Substitutions in a minibinder against a SnoaL-like domain-containing protein

The target is a SnoaL-like domain-containing protein: MSIELPKPIADYVAANARLDADAMLKPFAADAVFLDNGKRFEGHDEIRKLFEEEVIAVKAVFMPEAIRREDGQVVVEGPAHGDFPGSPIRFTYRFTLETDAIKALEVTA

The starting design is a 68-residue minibinder: SRLSSREIVEALFRESELVRLQMERFGVTPEDVVRAMSLEELEEIYRRGAGIFAVLRLIKKALEARAQ

A model of the two together, with the target as the first chain:
Amino acid sequence: MSIELPKPIADYVAANARLDADAMLKPFAADAVFLDNGKRFEGHDEIRKLFEEEVIAVKAVFMPEAIRREDGQVVVEGPAHGDFPGSPIRFTYRFTLETDAIKALEVTA
Amino acid sequence: SRLSSREIVEALFRESELVRLQMERFGVTPEDVVRAMSLEELEEIYRRGAGIFAVLRLIKKALEARAQ
């Protein structure tokens, strides 16, 4: 039984499973912000570099297990598997959605 | 003047709890990191800050280099 994800989040998760950086970026608004443990990546150019140079470099694939709404955000939790010591690691993704796009994503572990 | 690789790794260890905890968890020393990563890579991590994925990659590379 898969969990229901809002479309931009579902698109991101599916693209991440394919390690497809261009597809991972597509659900993000042009001015979106990605926060990787508080480190800020603004706009498509910076977020693309994060995906290509860091996420895909360790083949990190997030596998959603739970979803909830909290403080106006969509919070998705689950393991991230990949080619890194200590895999899998449980991640918390906090999505801020705007007009069917990802306006902000914060990842903590 | 430009920081050395060793100076950068020591700074990351002091300044980033995430780097420190992961290096401690996996028994990774500053020497392990210096052997595994270029000065340019370390400078970029230091400039931007050590997020989760950068630290995972740092630990991965250090352990791989040590195993060889």

All structures and outcomes here are computed predictions, not assay measurements.

The first mutant, F53G, removes a ring in binder helix 5 that rests against target Asp36, Glu54, Val55, Ala60 and Phe91. The change is predicted to hurt binding severely. Gly53 makes only a backbone hydrogen bond to target Glu54, probably leaving a largely hydrophobic pocket empty.

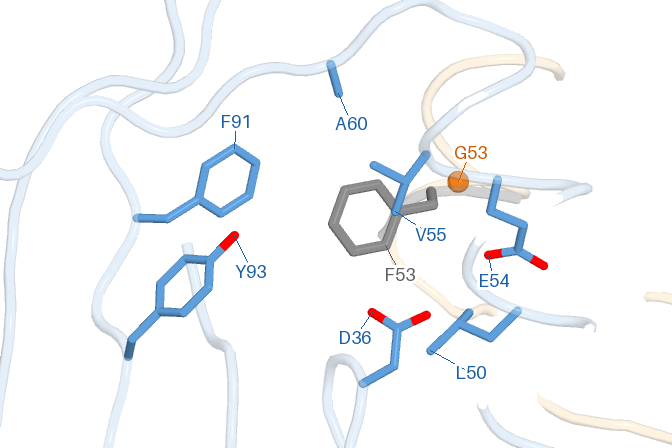
F53G, with the old side chain in gray, the new residue in orange and target residues, including Val55, Ala60 and Phe91, in blue. Dashes in these pictures mark polar contacts in a single prediction; the description keeps to bonds found in a majority of the models.

F26I replaces a ring in binder helix 2 that lies on target Pro85. The binder bearing it is predicted to perform like the best design so far, and Phe26 stays. Ile26 touches target Pro85 and Gly86, suggesting that an aliphatic side chain can also cover this loop.

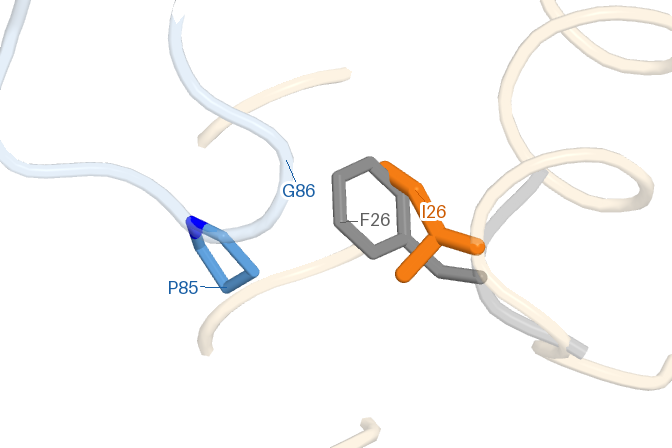
F26I beside target Pro85 and Gly86, with the old binder laid onto the new pose.

R25I changes the neighboring arginine, which grazes target Gly86. If tested, it is expected to come out behind the best design so far. Ile25 has no stable target contact, and binder Arg48 changes salt-bridge partners and loses its hydrogen bond to the target Arg40 backbone, so the cost may be indirect.

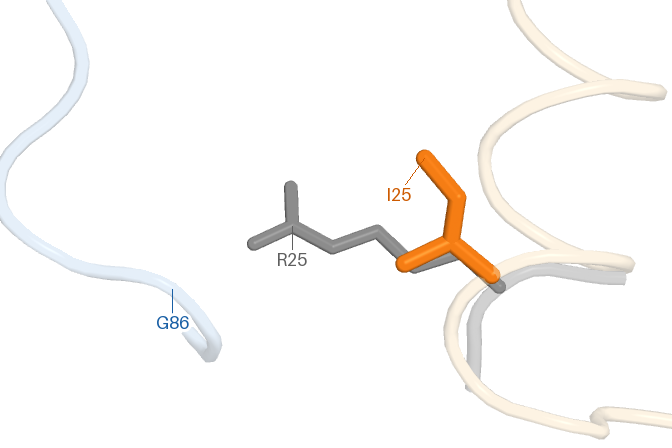
R25I with target Gly86.

F53R puts a positive charge in place of the ring that meets target Val55, Ala60 and Phe91. Our modelling suggests that it greatly hinders recognition of the target. No reliable bound arrangement emerges, plausibly because burying a charge among these nonpolar residues is costly, even with acidic ones nearby.

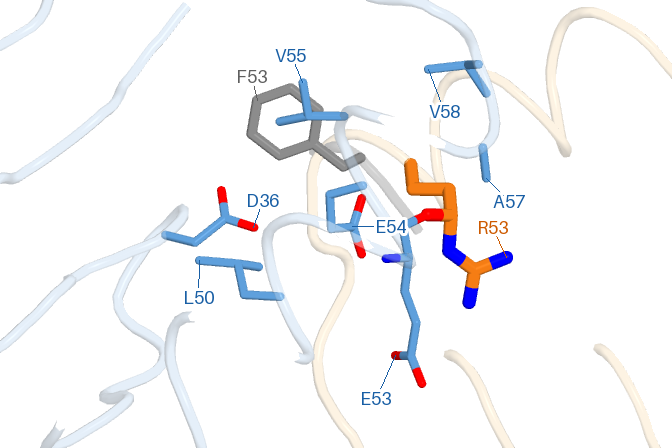
F53R with target residues including Asp36, Glu54 and Val55.

G51A adds a methyl group in the binder loop before helix 5, where glycine brushes target Asp36 and Lys39. It is predicted to render the binder far less potent at binding than the best design so far. Ala51 presses against target Asp36, while binder Arg48 loses its links to target Arg40 and Glu46. The loop may need glycine's small size or backbone freedom.

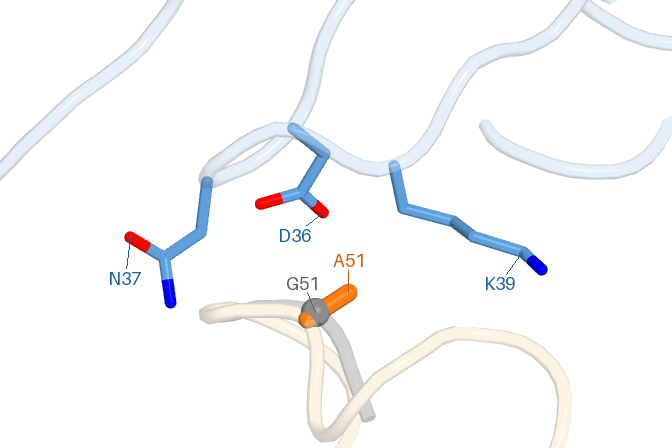
G51A with target Asp36, Asn37 and Lys39.

G49E replaces another glycine in that loop, one in faint contact with target Lys39. As I read the prediction, it is a loss for binding. Glu49 forms no salt bridge with the lysine, and binder Arg48 again lets go of target Arg40 and Glu46, which suggests a disturbed loop.

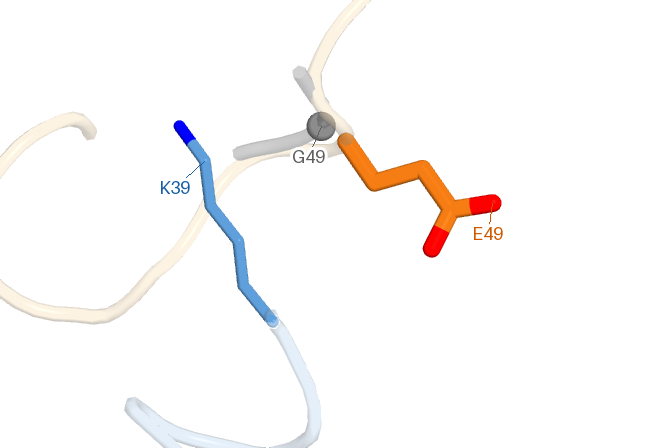
G49E with target Lys39.

A50W puts a large ring between the two glycines, where alanine just reaches target Lys39. The change hurts predicted binding badly. Trp50 makes no more contact than alanine, and binder Arg48 loses the same two links, perhaps because the loop shifts to accommodate the bulk.

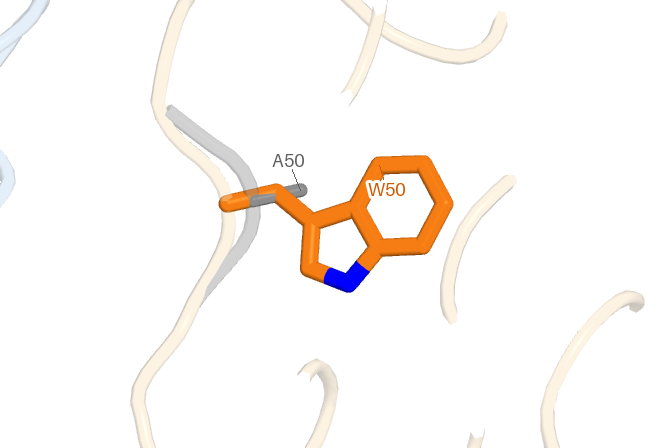
A50W, with no target residue close enough to be drawn.

L18Q swaps a leucine in binder helix 2, lightly touching target Asn37, for a polar residue. In the prediction, this mutant underperforms the best design so far. Gln18 only skims target Asn37 and Ala109, and the contacts do not explain the decline.

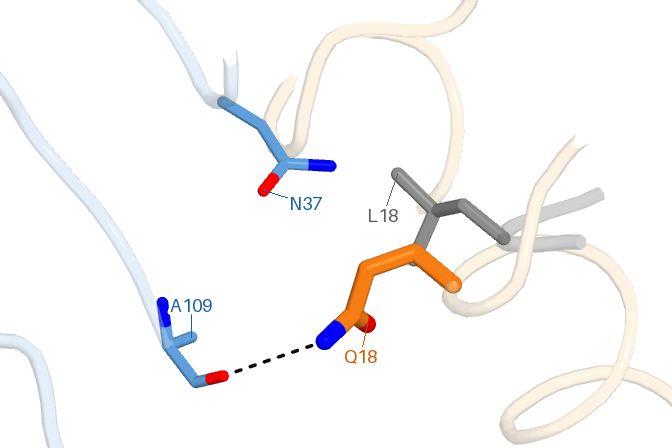
L18Q with target Asn37 and Ala109.

K60R alters a lysine in binder helix 5 that lies against target Asp83 and Pro85 and forms a salt bridge with the aspartate. If tested, it is expected to come out ahead of the best design so far, and it is carried forward. Arg60 keeps those contacts and adds hydrogen bonds to the backbones of target Ala57 and Asp83. The extra donors of its guanidinium group probably account for the gain. Elsewhere, binder Ala50 gains a backbone hydrogen bond to target Asn37, and binder Arg48 gives up its apparently dispensable salt bridge with target Glu46.

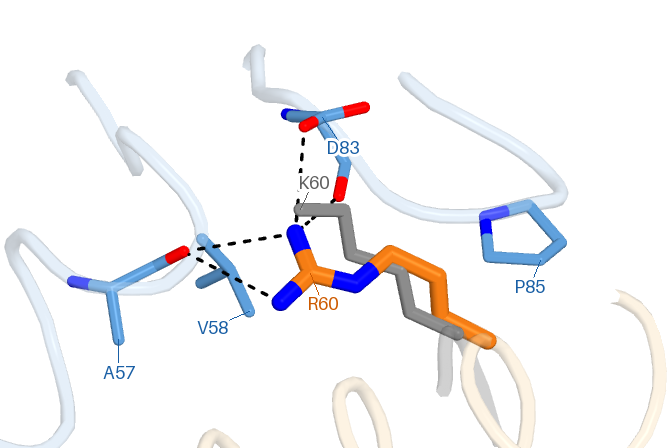
K60R with target Ala57, Val58, Asp83 and Pro85.

R48I, made on the design carrying K60R, removes an arginine in binder helix 4 that lies along target Lys39 and hydrogen-bonds to the target Arg40 backbone. Our modelling suggests that it strongly hinders recognition. Ile48 reaches target Phe41, but its side chain cannot donate a hydrogen bond, and the new packing seems a poor exchange.

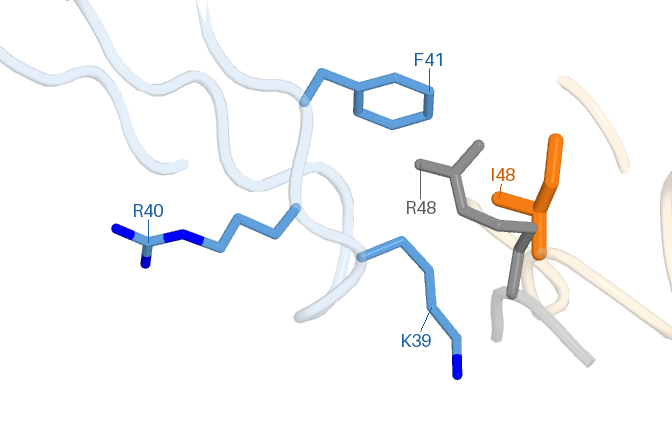
R48I with target Lys39, Arg40 and Phe41.

M23F enlarges a residue in binder helix 2 that has no lasting target contact. It is expected to leave the binder much less potent at binding than the best design so far. Phe23 makes no lasting contact either, yet binder Arg48 and Ala50 lose their hydrogen bonds to the target. The ring may upset the binder's own packing.

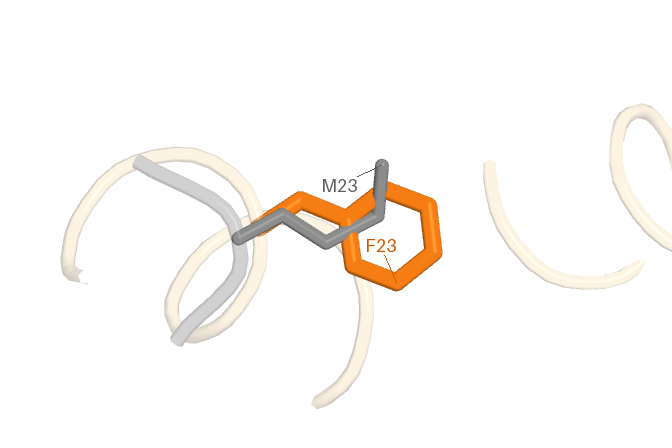
M23F, with no target residue near enough to be shown.

L56D introduces an acid in binder helix 5, where leucine sits against target Phe84. The way I see it, this is a large predicted loss for binding. Asp56 only grazes target Ile89, and binder Phe53 shifts from target Val55 and Ala60 toward Phe34 and Leu50. A short, charged side chain probably suits this hydrophobic surface poorly.

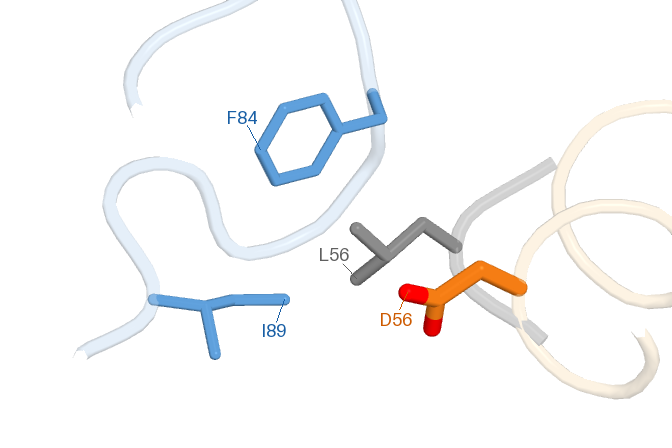
L56D with target Phe84 and Ile89.

G49Y places an aromatic ring at the binder glycine that skims target Lys39. The change is computed to hurt binding heavily. Tyr49 does settle against the lysine, but binder Arg48 and Ala50 lose their hydrogen bonds to the target. As with glutamate, a side chain here seems to distort the loop.

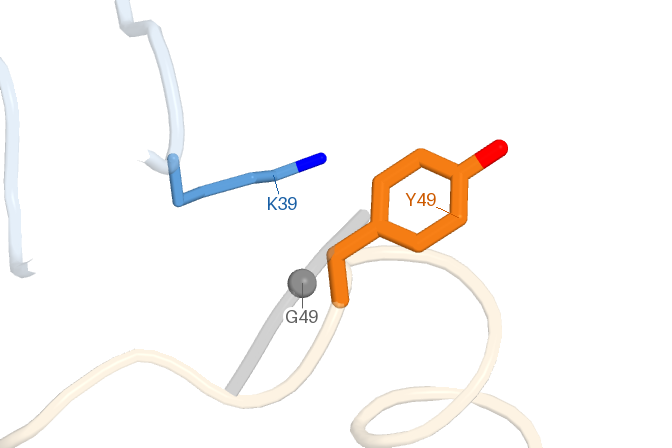
G49Y with target Lys39.

F53E puts a negative charge where the binder's ring contacts target Asp36, Glu54, Val55, Ala60 and Phe91. The binder bearing it is predicted to fall far short of the best design so far. Its placement on the target is uncertain, as with arginine. Together with the glycine result, this points to a need for hydrophobic bulk.

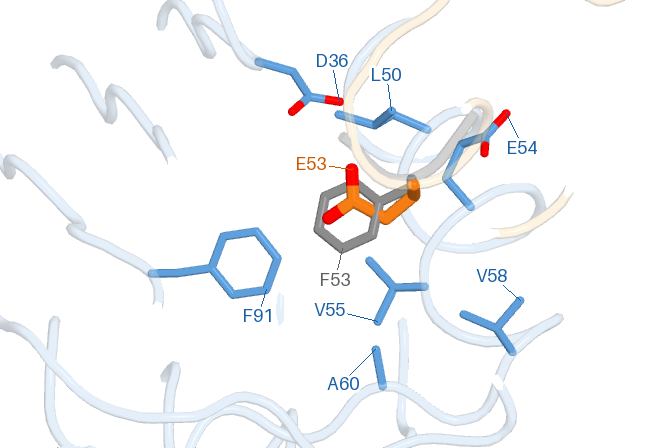
F53E with target residues including Asp36, Glu54, Val55 and Phe91.

I52V trims one carbon from a residue in binder helix 5 that touches target Asn37, Phe91, Val107, Thr108 and Ala109 and makes a backbone hydrogen bond to target Asp36. It is expected to come out ahead of the best design so far, and it is kept alongside K60R. Val52 retains all of these contacts except those with target Asn37 and Val107. The smaller side chain may fit more comfortably, though the contacts alone do not explain the gain.

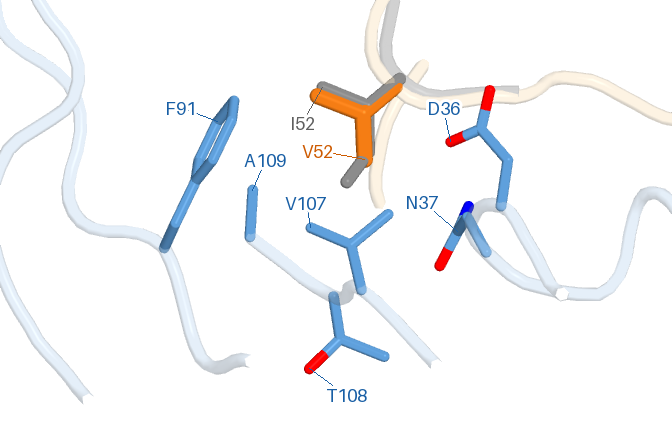
I52V with target Asp36, Asn37, Phe91, Val107, Thr108 and Ala109.

I59L moves the branch point of a side chain in binder helix 5 that rests on target Pro85. Our modelling suggests that it sharply hinders recognition. Leu59 still meets the proline, but binder Arg60 loses its own contact there and its hydrogen bond to the target Asp83 backbone. Isoleucine's shape may help to seat its neighbor.

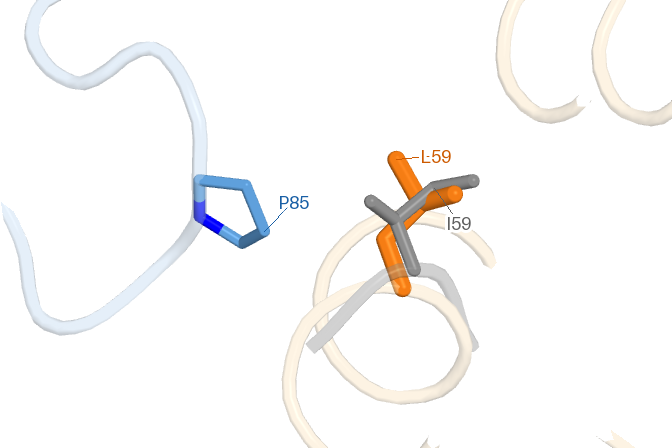
I59L with target Pro85.

R25Y exchanges the binder arginine that brushes target Gly86 for an aromatic residue. It is predicted to make the binder far less potent at binding than the best design so far. Tyr25, like isoleucine before it, finds no consistent target contact. So small a change in contacts does not account for so large a loss.

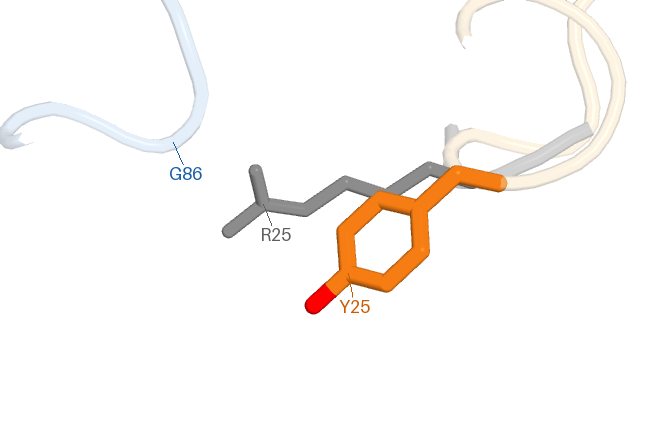
R25Y with target Gly86.

The best design overall carries K60R and I52V, has a confidently modelled interface and is predicted to bind better than the starting design: SRLSSREIVEALFRESELVRLQMERFGVTPEDVVRAMSLEELEEIYRRGAGVFAVLRLIRKALEARAQ

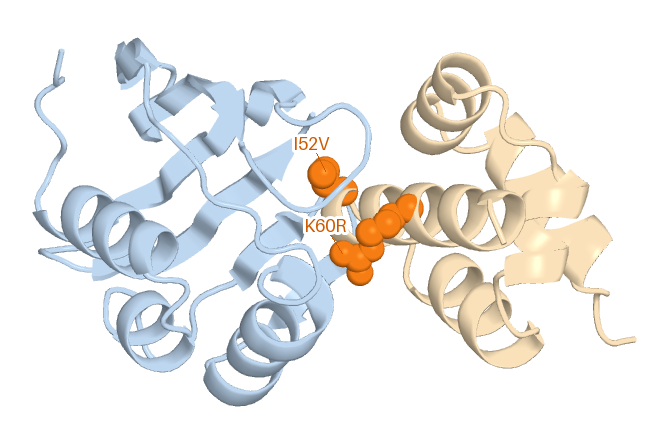
The final complex, with the target in pale blue, the binder in pale orange and the changed side chains, Val52 and Arg60, as orange spheres.

The predictions favor a binder that presents a hydrophobic face on helix 5. Binder Phe53 fills the pocket around target Leu50, Val55, Ala60 and Phe91, and binder Leu56 covers target Phe84 and Ile89. Every charge tried at these two positions is strongly disfavored. At binder position 52, valine is preferred to isoleucine, with the backbone bonded to target Asp36. Target Pro85 is covered by binder Phe26, Ile59, Arg60 and Leu63. Of these, position 26 tolerates isoleucine, position 59 fares badly even with leucine, and position 60 does better with arginine, which both pairs with target Asp83 and bonds to the target backbone.

The predictions also favor keeping binder Arg48 bonded to the target Arg40 backbone and leaving the following Gly49, Ala50 and Gly51 small, since every enlargement tried there breaks that bond. Binder Leu18, Met23 and Arg25 are best retained too: they have little or no contact with the target, yet each substitution tried at them weakens predicted binding.